Substitutions in an antibody Fv against CinA

The target is the CinA protein: MISKKKITISVAESCTGGLLGAAITSVPGSSEYFFGGVVTYSNDSKENILKVQKSSMMMNGAVSKETAESMASGVRELFGTDIAISITGIAGPGGGTDVKPVGLVWMGVSTKDGNFAKKFNFKGNRDKIRSSAVDSALRLLIETINDLG

The starting Fv, numbered sequentially along each chain: VH: DVQLQESGPSLVKPSQTLSLTCSVTGDSVTRDIWSWIRKFPGNRLEYMGYVSSEGRTYYNPSLKSRISITRDTSKNQYYLDLNSVTTEDTATYYCANEYEGYWGQGTLVTVSA VL: DIVLTQSPATLSVTPGNSVSLSCRASQSVFLFLHWYQQKSHESPRLLIKFLSTRASGIPSRFSGSGSGTDFTLSINSVETEDFGMYFCQQAFGTNRTFGGGTKLEIK

Modelled complex:
């Protein structure tokens, strides 16, 4: 468990546009544990940079459990980190549907123990949804760190 | 928008179980991490434990043998049970949500014979 | 357990002046450090989350900074409504802990 003090992390962001990386790097010395991240804002970038399968995104959409997991796995491999967190969602004001409304966000987690994802339905305008996503991603990160112990 | 309200007895006898309820309005107990914290005389705060959005619980190790946190999603409530209390458990008890940092008003519980 | 040591225990200040409150952790908590304010007869209120992010509705005169073990809450131009207790809290470990608090009082 104490070996977790040297845990490394990477992130993949879509709807948050780099805000998660900005929050993590606001701490001096974050380079000791934060290796980096990518903003894969388009489906092409999710495929090309993170190796998310195009067929899976066509089947499940860019905002889905499957895409979030693949983004997390992809960025974890890209940076070679112990933990990766991914975020994909619909920040609005447009882009929602009855099935996938504005505020729907999936966050993926990838570790040595496997991949999983969590679903969130945030309220508010675009800025609030994006900031709430960053807050929830940080809390998911610490839960993941604690669970590796 | 989110409001939390503690309820339960203000006086409990030693060796009994202290049971408190937190009633939540403006959000669902399934959408956040819901905590119990207590404040002792002298302004010392102690984090007691929580129930997560998935229903997982985490307890302060110093309390682990005596504490239970549960929830009722249909009533939108979560609960604290603290067994075998002593006068050292006299404190103001708060419920709180973790993501937004809202706390209830607090309820003073005195453990006295 | 991760011990948080707050200093000073009491800080006297004239409104309009700026102050810094210290919180030192016994081991790194990275950015998982929060600050709460508690005024007399009120419940604690979250001020700063994740080291430096102001909670909703918190005035810009409050700011948080620090490293993984040494943290500072700064209040620029203290107002009369700011007097009360301030607590740091770490959320890195599963057993979350609070500091002993700093009382901010009028000089």
């Amino acid at each position: 468990m104490i070996s977790k003090k040297k845990i490394t992390i990477s992130v993949a962001e879509s709807c948050t546009g780099g805000l998660l990386g900005a929050a993590i790097t606001s701490v001096p010395g974050s380079s000791e544990y934060f290796f980096g991240g990518v903003v894969t804002y388009s489906n092409d970038s999710k495929e090309n940079i993170l190796k998310v399968q195009k067929s899976s995104m066509m089947m499940n959409g860019a905002v889905s459990k499957e895409t979030a997991e693949s983004m997390a796995s992809g960025v974890r491999e890209l940076f070679g980190t112990d933990i990766a967190i991914s975020i994909t969602g619909i920040a609005g004001p447009g882009g929602g549907t009855d099935v996938k409304p504005v505020g729907l966000v999936w966050m993926g987690v990838s570790t040595k123990d496997g991949n999983f994802a969590k679903k969130f339905n945030f309220k508010g305008n675009r800025d609030k949804i994006r900031s709430s996503a960053v807050d929830s991603a940080l809390r998911l990160l610490i839960e993941t760190i604690n669970d590796l112990g | 928008d989110v409001q939390l309200q503690e309820s339960g007895p203000s006086l409990v006898k030693p060796s009994q179980t202290l049971s408190l309820t937190c009633s939540v309005t403006g959000d669902s107990v399934t959408r956040d991490i819901w905590s119990w914290i207590r404040k002792f005389p002298g302004n010392r705060l102690e984090y007691m434990g929580y129930v997560s959005s998935e229903g997982r619980t985490y307890y302060n190790p110093s309390l682990k043998s005596r504490i239970s946190i549960t929830r009722d999603t249909s009533k939108n409530q979560y609960y604290l049970d603290l067994n075998s209390v002593t006068t050292e458990d006299t404190a103001t008890y708060y419920c709180a949500n973790e993501y937004e940092g809202y706390w209830g008003q607090g309820t003073l519980v005195t453990v006295s014979a | 357990d991760i011990v948080l040591t707050q200093s000073p225990a009491t800080l006297s200040v004239t409104p309009g002046n700026s102050v810094s409150l210290s919180c030192r952790a016994s081991q790194s908590v990275f950015l998982f450090l929060h600050w709460y304010q508690q005024k007399s007869h009120e419940s604690p209120r979250l001020l700063i989350k994740f080291l430096s992010t102001r909670a909703s509705g918190i005035p810009s005169r409050f700011s948080g900074s620090g490293s993984g073990t040494d943290f500072t809450l700064s209040i620029n131009s203290v107002e009369t409504e700011d007097f009360g207790m301030y607590f740091c809290q770490q959320a890195f470990g599963t057993n979350r802990t609070f500091g002993g608090g700093t009382k901010l009082e009028i000089k």

All structures and outcomes here come from computed predictions of the interface, and no affinity has been measured.

The first variant puts arginine in place of light-chain Lys49, a framework residue that lies against target Asp135 and forms a salt bridge with it. The substitution is predicted to leave the binder less able to bind CinA. No reliable pose emerges, so the new contacts are unknown. Since the charge is unchanged, the bulkier guanidinium group may fit poorly where lysine sits. Lys49 stays.

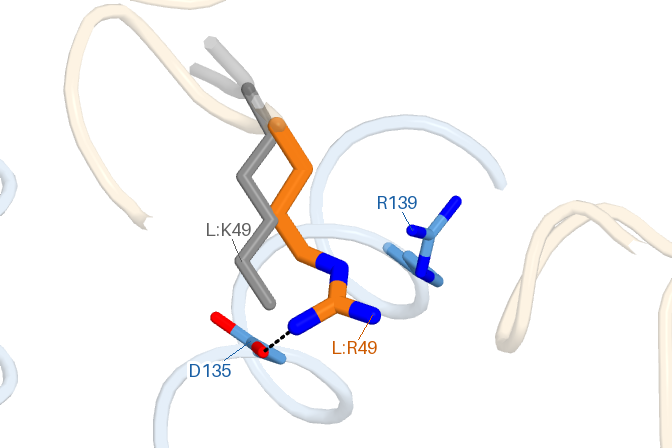
Arginine in place of light-chain Lys49 beside target Asp135 and Arg139, with the old side chain gray, the new one orange and target residues blue. These views use one predicted model apiece and draw its polar contacts as dashes; the text goes by what most predictions agree on, which may be fewer bonds.

Next is glutamine in place of heavy-chain Glu98 in CDR-H3, which engages target Arg139 through a salt bridge and a backbone hydrogen bond. With glutamine, the modelled association seems to deteriorate. The complex cannot be placed with confidence. Glutamine is nearly the same size but neutral, which suggests that negative charge matters opposite Arg139. The parent sequence is unchanged.

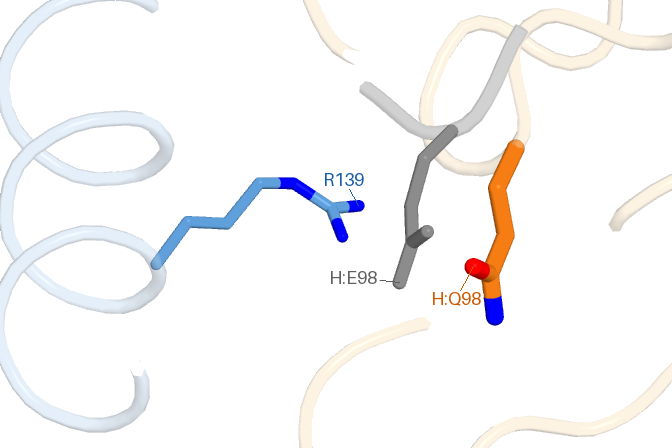
Glutamine in place of heavy-chain Glu98, laid onto the earlier design's pose, with target Arg139.

A double variant has asparagine in place of light-chain Phe30 and tryptophan in place of light-chain Phe50. Phe30, in CDR-L1, touches target Tyr33, while Phe50, in CDR-L2, rests against target Leu138 and Arg139. The prediction is that the pair makes the Fv bind far worse. Its pose is uncertain. Asparagine may give up nonpolar contact and tryptophan may crowd its site, but their effects cannot be separated. Neither is kept.

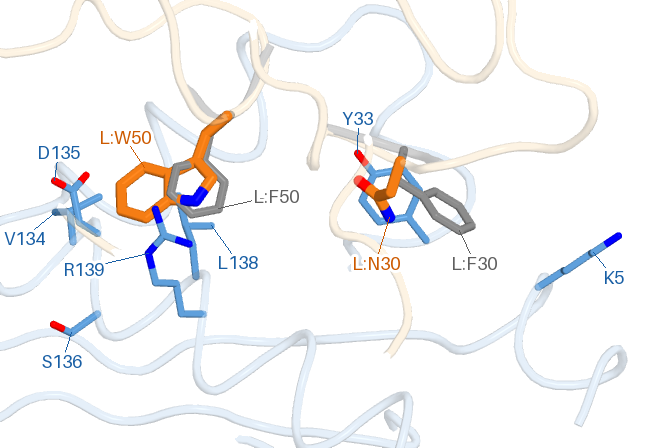
Asparagine and tryptophan in place of light-chain Phe30 and Phe50, laid onto the earlier design's pose, with target residues including Tyr33, Asp135, Leu138 and Arg139.

Threonine in place of light-chain Phe50 changes only the residue lying against target Leu138 and Arg139. Predicted affinity is far lower than that of the parent sequence. Again there is no dependable pose. A small, polar side chain probably cannot cover the surface that the phenyl ring does. Phe50 stays.

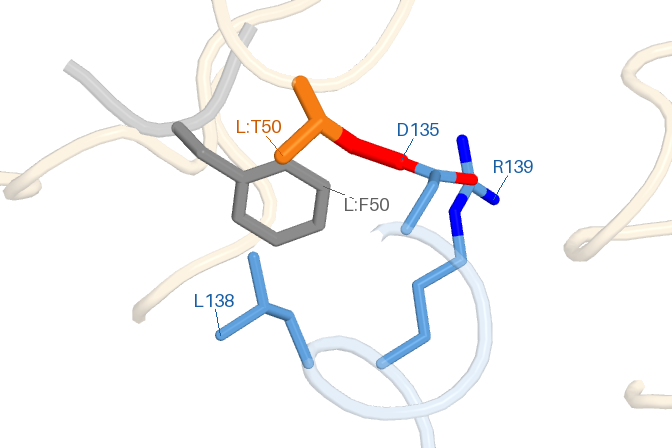
Threonine in place of light-chain Phe50, with target Asp135, Leu138 and Arg139.

Arginine goes in place of heavy-chain Ser52, a CDR-H2 residue with no consistent target contact. This variant is expected to be better able to bind CinA. Arg52 forms a salt bridge with target Asp147, although light-chain Leu31 loses touch with target Val27. The long, positive side chain apparently reaches an acidic patch that serine cannot. Arg52 enters the parent sequence.

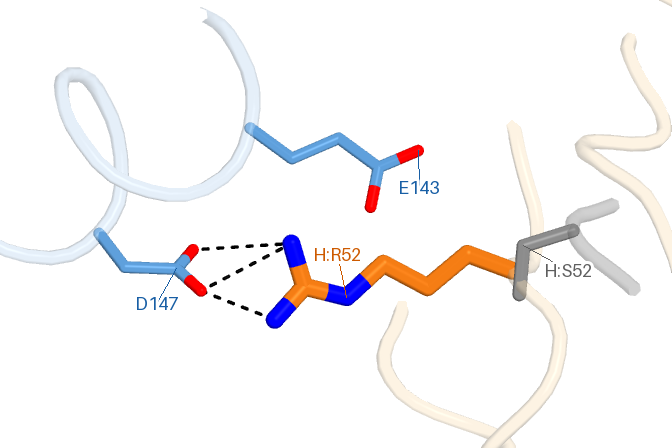
Arginine in place of heavy-chain Ser52, with target Glu143 and Asp147.

The next variant has aspartate in place of heavy-chain Glu98, which in the current parent sequence makes only a backbone hydrogen bond to target Arg139. With aspartate, the computed association seems to improve. Asp98 keeps that bond and restores the salt bridge. Meanwhile, heavy-chain Arg52 settles against target Glu143 as heavy-chain Ile33 leaves it. Read alongside the glutamine variant, this suggests that the site favors a carboxylate and that the shorter side chain positions it better. Asp98 is carried forward.

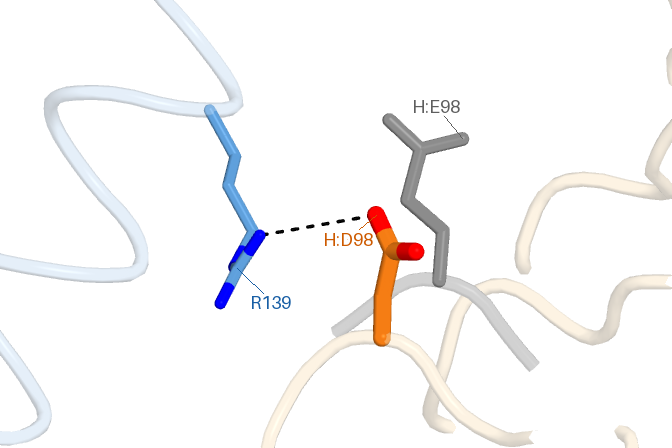
Aspartate in place of heavy-chain Glu98, with target Arg139.

Leucine is tried in place of light-chain Phe50, whose ring now touches target Asp135, Leu138 and Arg139. The substitution is predicted to make the Fv bind much worse. Leu50 still meets Asp135 and Leu138 but misses Arg139. Light-chain Phe92 gains a backbone hydrogen bond to target Asn146, and light-chain Leu31 loses contact with target Ala23. Hydrophobicity alone appears insufficient: the site probably favors a flat ring of about phenylalanine's size against the arginine. Phe50 is retained.

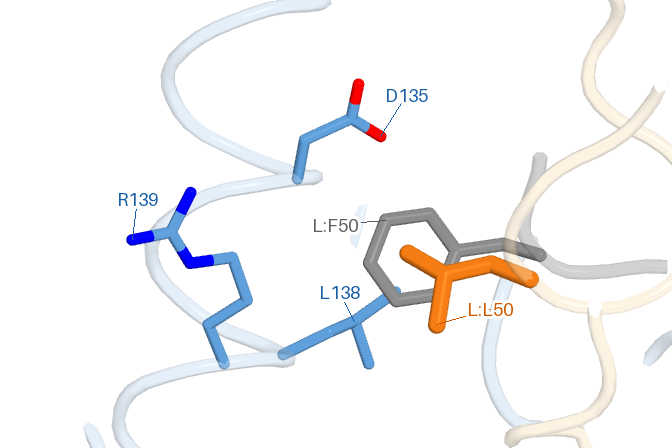
Leucine in place of light-chain Phe50, with target Asp135, Leu138 and Arg139.

Aspartate in place of heavy-chain Tyr99 comes together with leucine in place of light-chain Phe30. Tyr99, in CDR-H3, currently rests on target Phe122, and Phe30 on target Tyr33. The variant is predicted to leave the binder better able to bind. Leu30 keeps the Tyr33 contact and also reaches target Ile2. Asp99 gives up Phe122 and sits near target Asp135, where like charges should repel. Broader nonpolar contact by leucine could account for the gain, but neither substitution is tested alone, so neither can be credited. Both join the parent sequence.

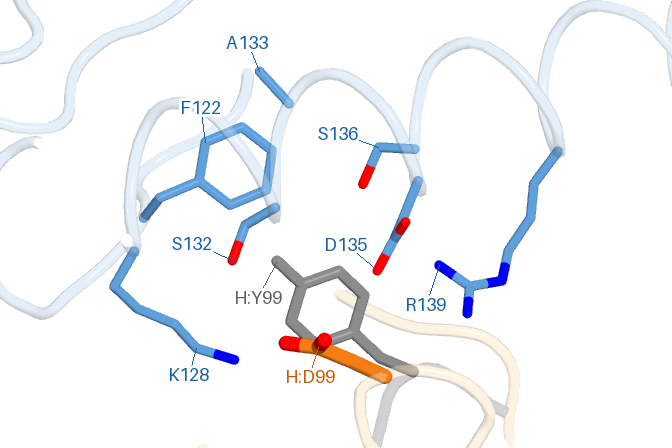
Aspartate in place of heavy-chain Tyr99, with target residues including Phe122, Lys128, Asp135 and Arg139.

Another pair puts tyrosine in place of light-chain Phe32 and aspartate in place of light-chain Thr94. Phe32, in CDR-L1, lies against target Leu138 and Ile142, and Thr94, in CDR-L3, against target Asn146. With both substitutions, the modelled association seems to deteriorate sharply. Tyr32 keeps the ring contacts and adds a hydrogen bond to the Leu138 backbone, while Asp94 trades packing for a hydrogen bond to Asn146. These bonds may not repay the cost of stripping water from the new polar groups. The pair is dropped.

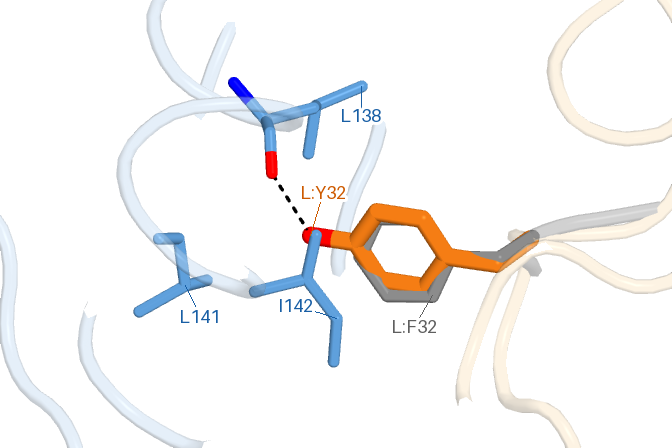
Tyrosine in place of light-chain Phe32 in the double variant, with target Leu138, Leu141 and Ile142.

Tyrosine in place of light-chain Phe32 then appears alone, altering the ring that touches target Leu138 and Ile142. Computed affinity is lower than for the parent sequence. Tyr32 again keeps both contacts and bonds to the Leu138 backbone, so the hydroxyl itself seems unwelcome in this nonpolar site. The loss is smaller than for the pair, implying that light-chain Asp94 adds to the penalty there. Phe32 stays.

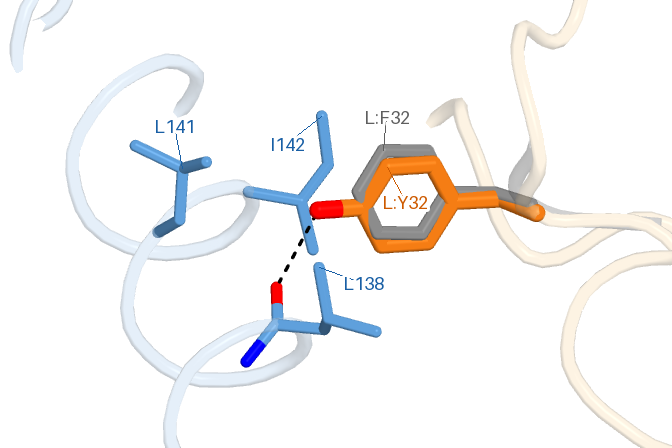
Tyrosine alone in place of light-chain Phe32, with target Leu138, Leu141 and Ile142.

Glutamine goes in place of light-chain Arg96, a CDR-L3 residue that makes no lasting contact with CinA. The variant is expected to leave the Fv better able to bind. Gln96 makes no steady contact either, and the changes appear elsewhere. In CDR-H1, heavy-chain Asp27 and Thr30 now meet target Lys123, with Asp27 forming a salt bridge, while heavy-chain Arg52 loses its bridge to target Asp147. Local contacts do not explain the gain, though a shift in how the loops or domains sit is plausible. Gln96 is carried forward.

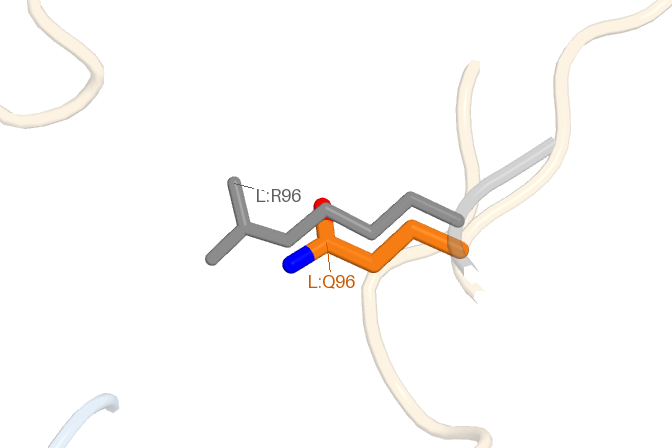
Glutamine in place of light-chain Arg96, with no target residue near enough to draw.

Serine in place of light-chain Ala91 alters a CDR-L3 residue that only grazes target Ile142. With serine, the predicted association seems to hold. Ser91 is just as marginal a contact, and heavy-chain Asp99 gains a backbone hydrogen bond to target Arg139 without evident benefit. Either small side chain appears to fit. The parent sequence keeps Ala91.

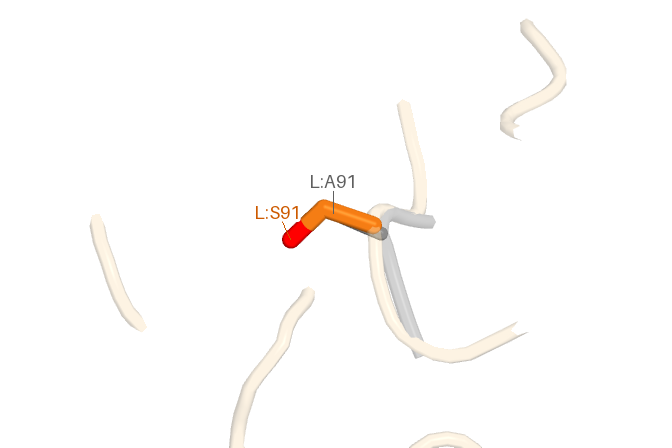
Serine in place of light-chain Ala91, with no target residue close enough to show.

Proline is tried in place of light-chain Thr94, which rests against target Asn146. By prediction, the Fv binds about as well as before. Pro94 lies against the same asparagine. Together with the aspartate-containing variant, this suggests that a compact, uncharged residue suits the position and that threonine's hydroxyl is dispensable. Thr94 stays.

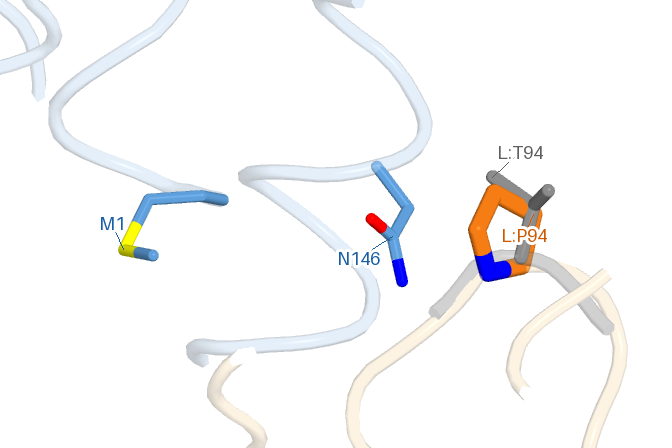
Proline in place of light-chain Thr94, with target Met1 and Asn146.

Lysine goes in place of heavy-chain Arg56 in CDR-H2, which lies along target Glu143 and forms salt bridges with it and with target Asp147. Predicted affinity is similar to that of the parent sequence. Lys56 reproduces these contacts, so a positive charge on a long side chain is probably what matters. Arg56 is retained.

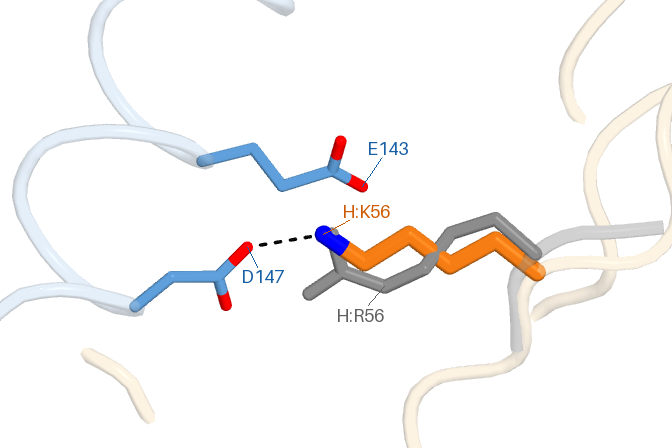
Lysine in place of heavy-chain Arg56, with target Glu143 and Asp147.

The best design overall carries heavy-chain Arg52, Asp98 and Asp99 with light-chain Leu30 and Gln96. Its interface is modelled with confidence, and it is predicted to bind far better than the starting Fv.

Its sequence: VH: DVQLQESGPSLVKPSQTLSLTCSVTGDSVTRDIWSWIRKFPGNRLEYMGYVRSEGRTYYNPSLKSRISITRDTSKNQYYLDLNSVTTEDTATYYCANDDEGYWGQGTLVTVSA VL: DIVLTQSPATLSVTPGNSVSLSCRASQSVLLFLHWYQQKSHESPRLLIKFLSTRASGIPSRFSGSGSGTDFTLSINSVETEDFGMYFCQQAFGTNQTFGGGTKLEIK

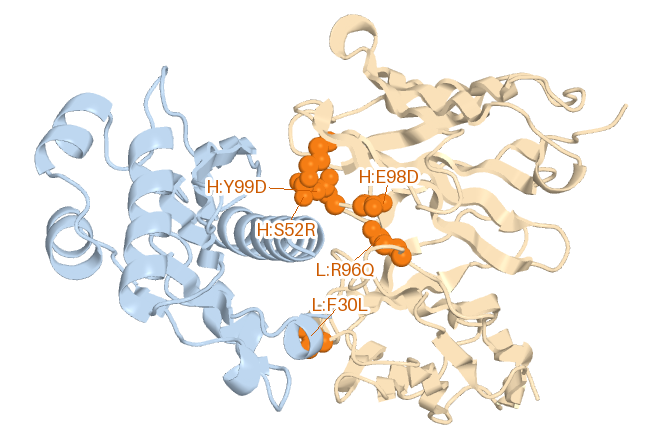
The whole final complex, with CinA pale blue, the binder pale orange and side chains that differ from the start as orange spheres.

The predictions favor a binder that meets the CinA helix from Asp135 to Asp147 with both nonpolar packing and complementary charge. The light chain supplies most of the nonpolar part: Phe50 against target Leu138 and Arg139, and Phe32 against target Leu138 and Ile142. Light-chain Leu31 and Phe92 extend this surface but are never varied. Lysine is preferred to arginine at light-chain position 49, opposite target Asp135, and either threonine or proline serves at light-chain position 94.

On the heavy chain, the predictions favor arginine at position 52 and arginine or lysine at 56, facing the acidic target residues Glu143 and Asp147. In the final model, Arg52 pairs with Glu143. Aspartate is favored at heavy-chain position 98 beside target Arg139, although only its backbone hydrogen bond persists in that model. Light-chain Leu30 and heavy-chain Asp99 are supported only as a pair, and light-chain Gln96 seems to help indirectly.

The predictions disfavor replacing the ring at light-chain position 50 with a smaller side chain, adding a hydroxyl to light-chain Phe32, neutralizing heavy-chain position 98 and, probably, placing an acid at light-chain position 94. On the nonpolar face of this helix, they favor keeping the phenylalanines intact even where a substitution offers an extra hydrogen bond.